User: How can a minibinder grip a mostly helical site where small residues and a few hydrophobic ones lie among long, charged side chains? The target is a bacterial DUF465 domain-containing protein.

Target sequence: MQARRPCAGESHTGGNMTQEQHAREVLLEEDDEYRDLAEQHRALESRLAELLDHPYPSGAEQVEEATLKKRKLHIKDRMEHILRRRLTPRAEDGEPLLGR

Starting binder: SGEIRELERQINEVFAQIMQIVKKHFDEVPKEVIEAFKEAVQGFEEAMREAKKQGPAAYIKALKAVLQALKEIKEMMKELVKEQIKEKERQNQ

Structure prediction before any mutation:
Amino acid sequence: MQARRPCAGESHTGGNMTQEQHAREVLLEEDDEYRDLAEQHRALESRLAELLDHPYPSGAEQVEEATLKKRKLHIKDRMEHILRRRLTPRAEDGEPLLGR
Amino acid sequence: SGEIRELERQINEVFAQIMQIVKKHFDEVPKEVIEAFKEAVQGFEEAMREAKKQGPAAYIKALKAVLQALKEIKEMMKELVKEQIKEKERQNQ
């Protein structure tokens, strides 16, 4: 009588850090795009750390810092998208999985 | 001098205005335009530094040239953002 299926929100729950952490580890080993994005993210973090070490950044350094912060955010968004696709395989098609 | 300080203030103000455009409209300003802006700013800073070594008259001349160039870059970026927003609206038609 009552629906026992969870709402759509439960299919998106990555609240269990073990589940998400495992998926990230698998993606780093198996997905070339995800691994490349992770390397780019690490490189941007390293460059940002160098820039933040400057107490009085030049104008050119200020432009670079703003640009790298935005690129880092875009990379994280792409990595998150890939992670969510792995955790919910129907996301690209938009159709729910039908269990049998 | 007071003229130097006023020109420096105006340069910093126009630069901050351009930075606000870049930050607010990052997706509308092509990345090659942002890179060209970074390179121009580096060149402006080098030119001002070199002119300062030559004396107050040379420095004032350089500050005026940089201020004018920054004002032109600001207007170019405003127009570029405006056109990109219009193009996105046409594509959504």

Reply: It has to cover nonpolar surface while leaving polar groups with partners or water. Here, binder helices 1 and 2 and their connecting loop face target residues S58 to H74. Every structure and binding effect that follows, however plausible, is computed rather than measured. Each variant changes the template, meaning the best binder so far.

User: Would K38M help or hurt the interaction?

Reply: Hurt, badly, in the prediction. On helix 2, K38 rests against target A60, V63 and E64. With methionine no reliable complex emerges, so the cause is uncertain.

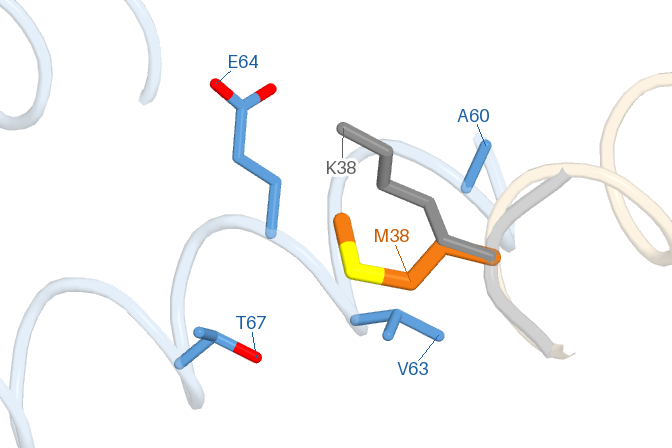
K38M overlaid on the template pose near A60, V63, E64 and T67, with the old side chain gray, the new orange and target residues blue. Dashes in these pictures mark polar contacts in a single prediction; the description keeps to bonds found in a majority of the models.

User: Does D27L do anything to binding at all?

Reply: Yes, it weakens predicted binding. Loop residue D27 hydrogen-bonds to target H74. Leucine's side chain cannot, which may be why the binder's placement becomes uncertain.

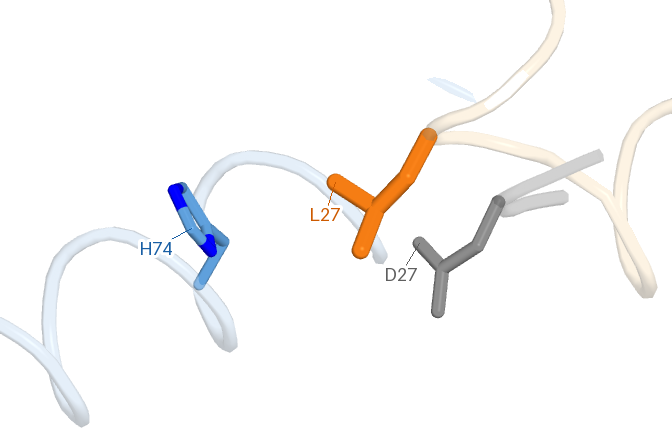
D27L beside target H74.

User: Claim: the F15L variant and the template bind about equally. True or false?

Reply: False; the variant is predicted to bind far worse. From helix 1, F15 covers target G59, Q62 and V63. Leucine yields no dependable pose, perhaps because it lacks the reach.

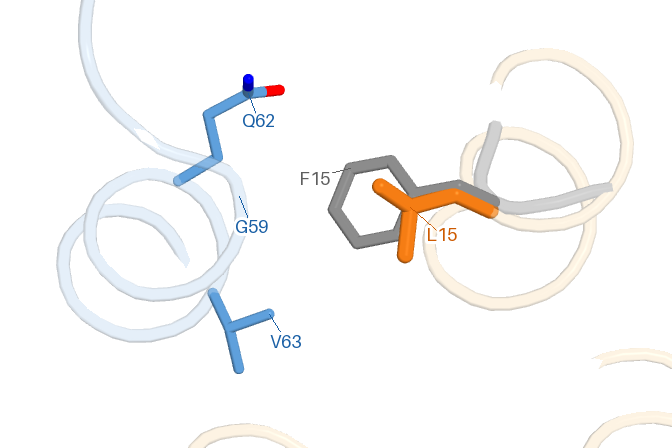
F15L overlaid on the template pose near target G59, Q62 and V63.

User: Would the I34L variant bind better or worse than the template?

Reply: Better, as modelled, and it becomes the template. On helix 2, I34 only grazes target V63 and T67, whereas leucine settles against A66, T67 and K70, probably helped by branching farther from the backbone. Binder F26 trades target T67 and H74 for K69, L73 and a backbone hydrogen bond to K70, while binder K23 leaves target A66.

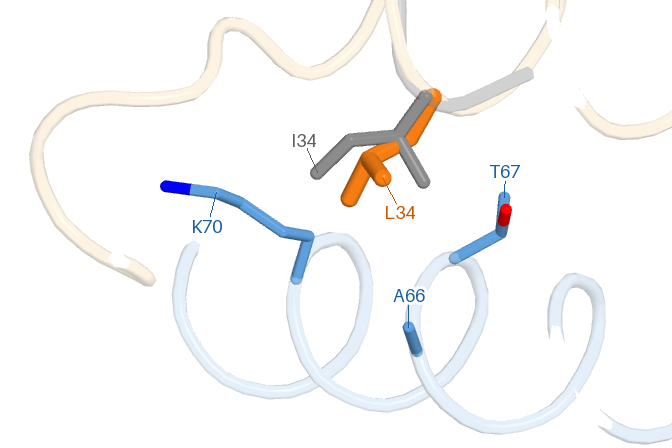
I34L near target A66, T67 and K70, with the old binder overlaid on the new pose.

User: Is binding gained or reduced with K38L?

Reply: Sharply reduced, by prediction. K38 lies against target V63 and E64, and leucine here gives no trustworthy complex from which to read a cause.

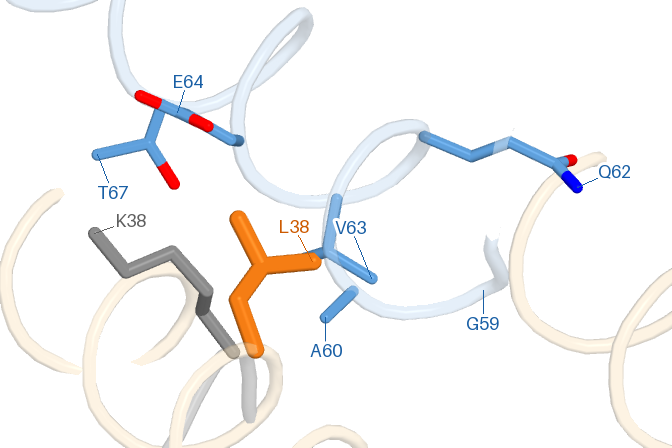
K38L overlaid on the template pose near target A60, V63 and E64.

User: Would F15H with K38L help or hurt?

Reply: Hurt greatly, the prediction says. No clear pose replaces the template's contacts around target V63. K38L alone already does severe harm, so histidine's share is unknown.

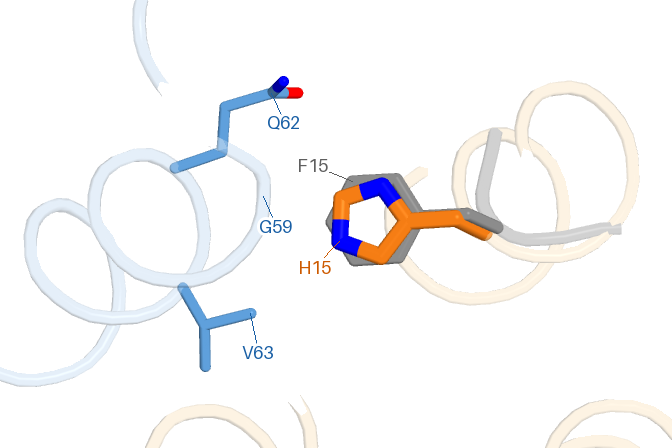
F15H overlaid on the template pose near target G59, Q62 and V63.

User: Does K31L affect binding?

Reply: Yes, it greatly strengthens predicted binding and is carried forward. On helix 2, K31 hardly reaches target R71, while leucine nestles against K70, R71 and H74, although binder E35 loses contact with target T67. Leucine plausibly removes charge repulsion and covers the hydrocarbon stems of the basic side chains.

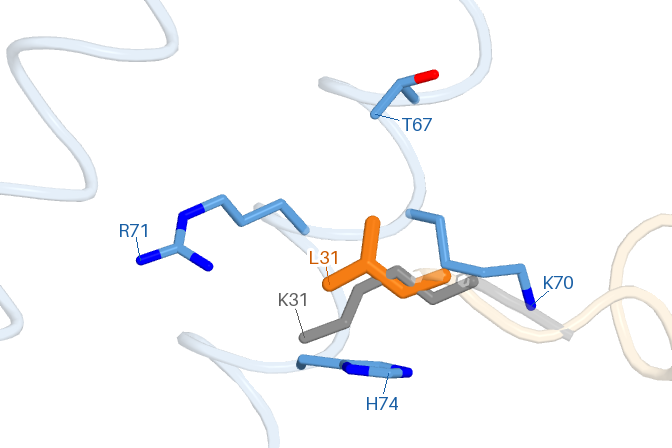
K31L beside target T67, K70, R71 and H74.

User: Claim: F37L with K38L leaves binding about equal. True or false?

Reply: False; the variant is predicted to bind better, and both changes join the template. On helix 2, residue 37 still meets target V63, L38 adds target A60 to V63 and E64, and the L34 backbone gains a hydrogen bond to target T67. The contrast with K38L alone may reflect the smaller neighbour at 37, anchoring by L31, or both.

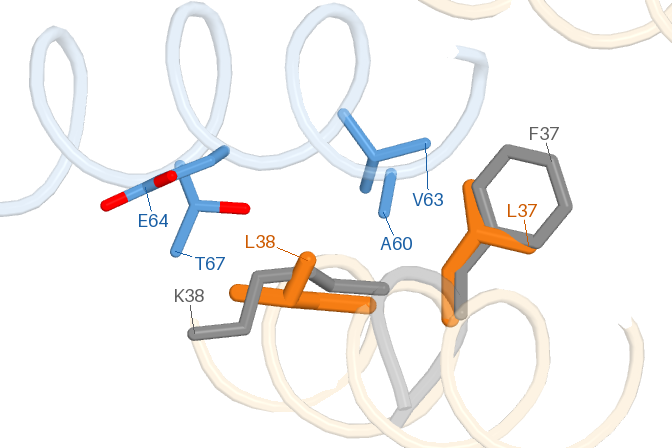
F37L and K38L beside target A60, V63, E64 and T67.

User: Would E45Y bind better or worse?

Reply: Worse, as computed. On helix 2, E45 hydrogen-bonds to the backbone of target G59 and A60. Tyrosine merely leans on G59, which binder V41 no longer touches. A carboxylate likely suits the exposed backbone NH groups where the target helix begins.

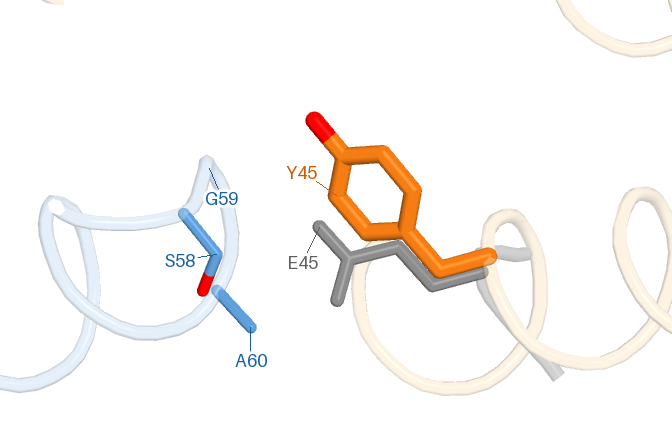
E45Y beside target S58, G59 and A60.

User: Is binding gained or reduced with E35K?

Reply: Neither; predicted binding is about unchanged, so E35 stays. Its salt bridge from helix 2 to target R71 disappears, as does binder L34's hydrogen bond, and lysine only brushes target T67 and R71. The bridge apparently adds little, perhaps because water competes for the charges.

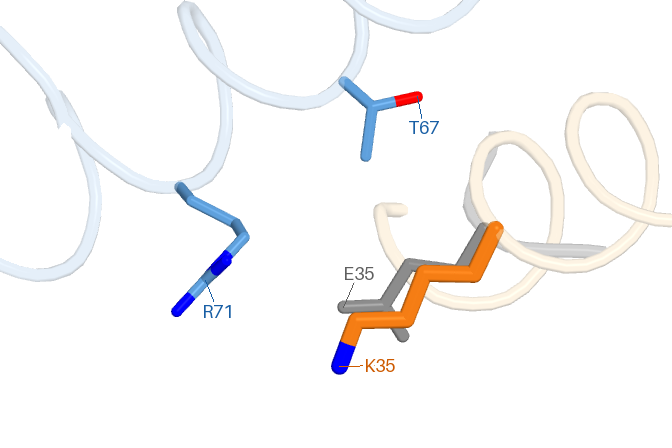
E35K beside target T67 and R71.

User: Would E45R help or hurt?

Reply: Hurt, in the prediction. Arginine skims target S58 and A60 without glutamate's hydrogen bonds, and binder F15 and V41 lose target Q62 and G59, respectively. As with tyrosine, this suggests the position needs a strong hydrogen-bond acceptor.

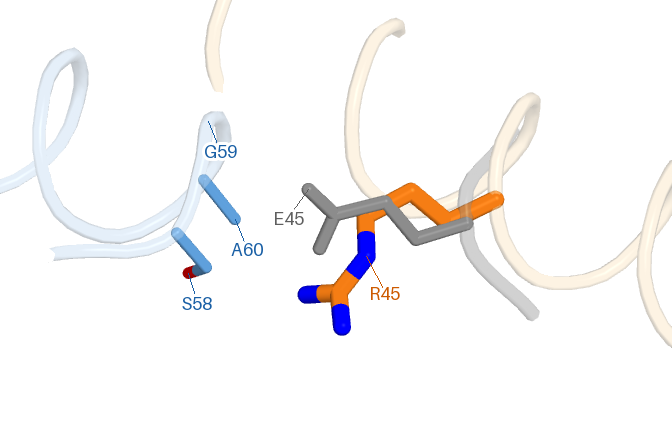
E45R beside target S58, G59 and A60.

User: Does F15M do anything to binding?

Reply: Not really; it is predicted to be neutral, and F15 stays. Methionine keeps target G59 but gives up Q62 and V63. A long, flexible hydrophobic chain may substitute adequately for the ring, though the F15L comparison involves a different template.

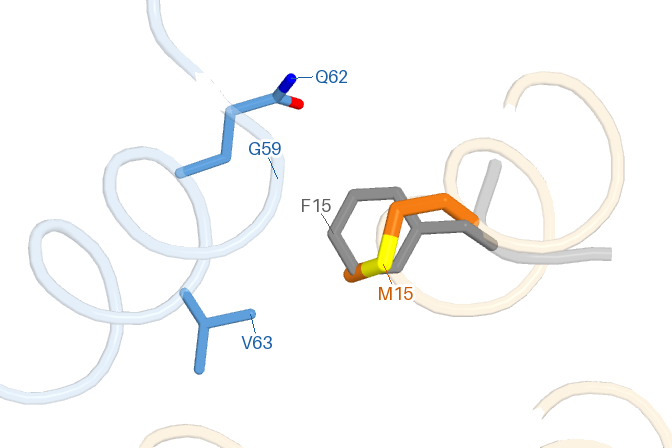
F15M beside target G59, Q62 and V63.

User: Claim: F26E with L31Y binds about as well as the template. True or false?

Reply: False; predicted binding is far worse. In the loop, E26 keeps its backbone hydrogen bond to target K70 but loses phenylalanine's packing against A66, K69 and K70. Binder Y31 retains target R71 and exchanges K70 and H74 for T67, while binder E35 loses its salt bridge. Reduced nonpolar cover around K70 may be responsible, but neither change is isolated.

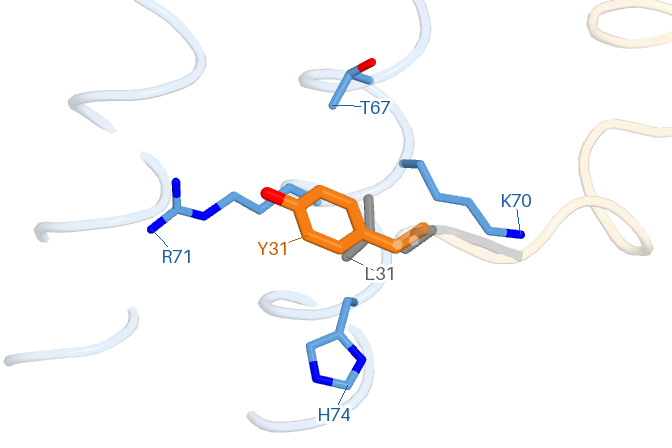
L31Y beside target T67, K70, R71 and H74.

User: Would L37F with L38Y bind better or worse?

Reply: Neither; about the same as modelled, so both leucines stay. Residue 37 still touches target V63. Tyrosine keeps L38's contacts with target A60, V63 and E64 and adds a hydrogen bond to E64, without net benefit for the pair.

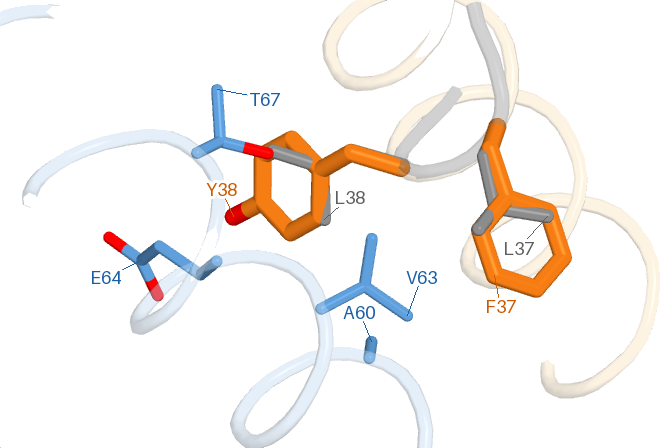
L37F and L38Y beside target A60, V63, E64 and T67.

User: Is binding gained or reduced with F15Y plus E35K?

Reply: Reduced, by prediction. Y15 keeps only target G59. The salt bridge and binder L34's hydrogen bond vanish, while binder F26 gains target L73. Since E35K alone is neutral, tyrosine is the likelier cause, possibly because its hydroxyl is costly to bury.

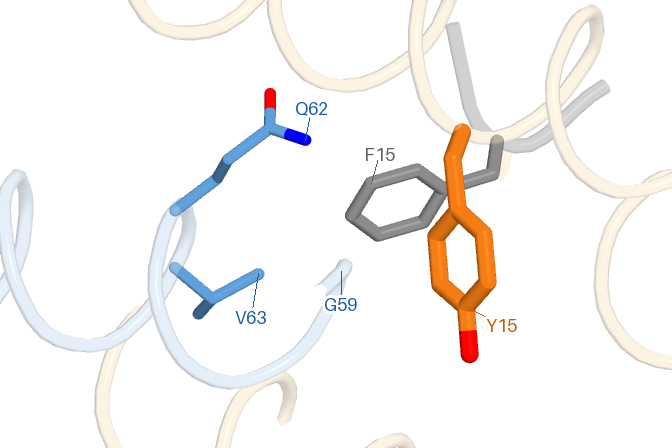
F15Y beside target G59, Q62 and V63.

User: Would F26Y help or hurt?

Reply: Neither, really, as computed, and F26 stays. Tyrosine still lies against target A66 and K70 and adds hydrogen bonds to their backbone, but loses K69. The shared aromatic ring may be what matters.

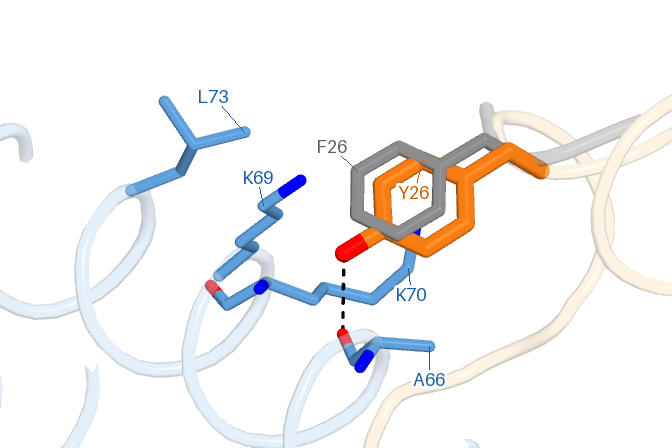
F26Y beside target A66, K69, K70 and L73.

User: Does L31Q make any difference?

Reply: Yes, it weakens modelled binding. Glutamine keeps target K70 and R71 and hydrogen-bonds to the backbone of T67 and R71, but loses H74; binder F26 gains target L73. The new polar bonds seemingly cannot repay the loss of leucine's hydrophobic fit.

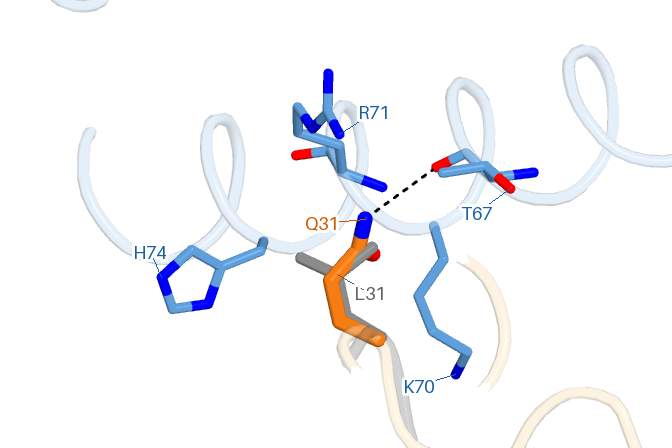
L31Q beside target T67, K70, R71 and H74.

User: Claim: F26H with L34H binds about as well as the template. True or false?

Reply: False; it is expected to bind worse. H26 retains only its backbone hydrogen bond to target K70, while H34 keeps leucine's contacts and adds target A66. Lost packing at 26 or added polarity at 34 could each contribute.

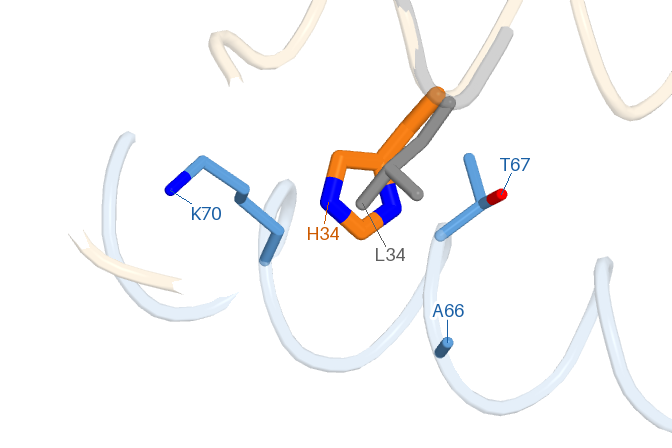
L34H beside target A66, T67 and K70.

User: Would F15K bind better or worse?

Reply: Far worse in the prediction, with no convincing placement. Lysine resembles methionine in length, so the likely problem is its charge, placed where phenylalanine covers target G59, Q62 and V63.

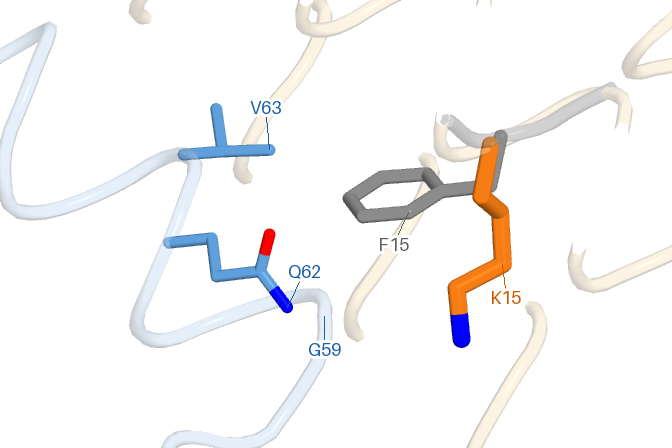
F15K overlaid on the template pose near target G59, Q62 and V63.

User: Which design ranks highest overall?

Reply: The one carrying K31L, I34L, F37L and K38L. It is predicted to bind far better than the start, with a confidently modelled interface.

Its sequence: SGEIRELERQINEVFAQIMQIVKKHFDEVPLEVLEALLEAVQGFEEAMREAKKQGPAAYIKALKAVLQALKEIKEMMKELVKEQIKEKERQNQ

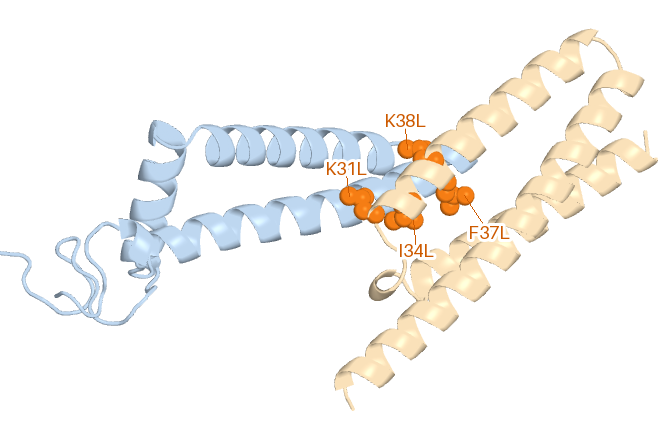
The whole final complex, with the target pale blue, the binder pale orange and side chains differing from the start as orange spheres.

User: What does this target want from a binder?

Reply: The predictions favor hydrophobic cover along its helix, even beside charged residues. Around target T67, K70 and R71, that means leucines at binder positions 31 and 34, with phenylalanine or tyrosine at 26. Near target G59 and V63, they favor phenylalanine or methionine at 15, supported by binder M19 and V41, and leucines at 37 and 38, where F37 with Y38 does about as well. Glutamate at 45 supplies a polar anchor to the target backbone, whereas the salt bridge from 35 appears dispensable.

They disfavor lysine and probably tyrosine at 15, lysine or glutamine at 31, tyrosine or arginine at 45, and the paired changes that strip packing from 26. Hydrophobicity alone is no guarantee: F15L, D27L, K38M and K38L each lower predicted binding in early templates, so a side chain is best judged together with its neighbours.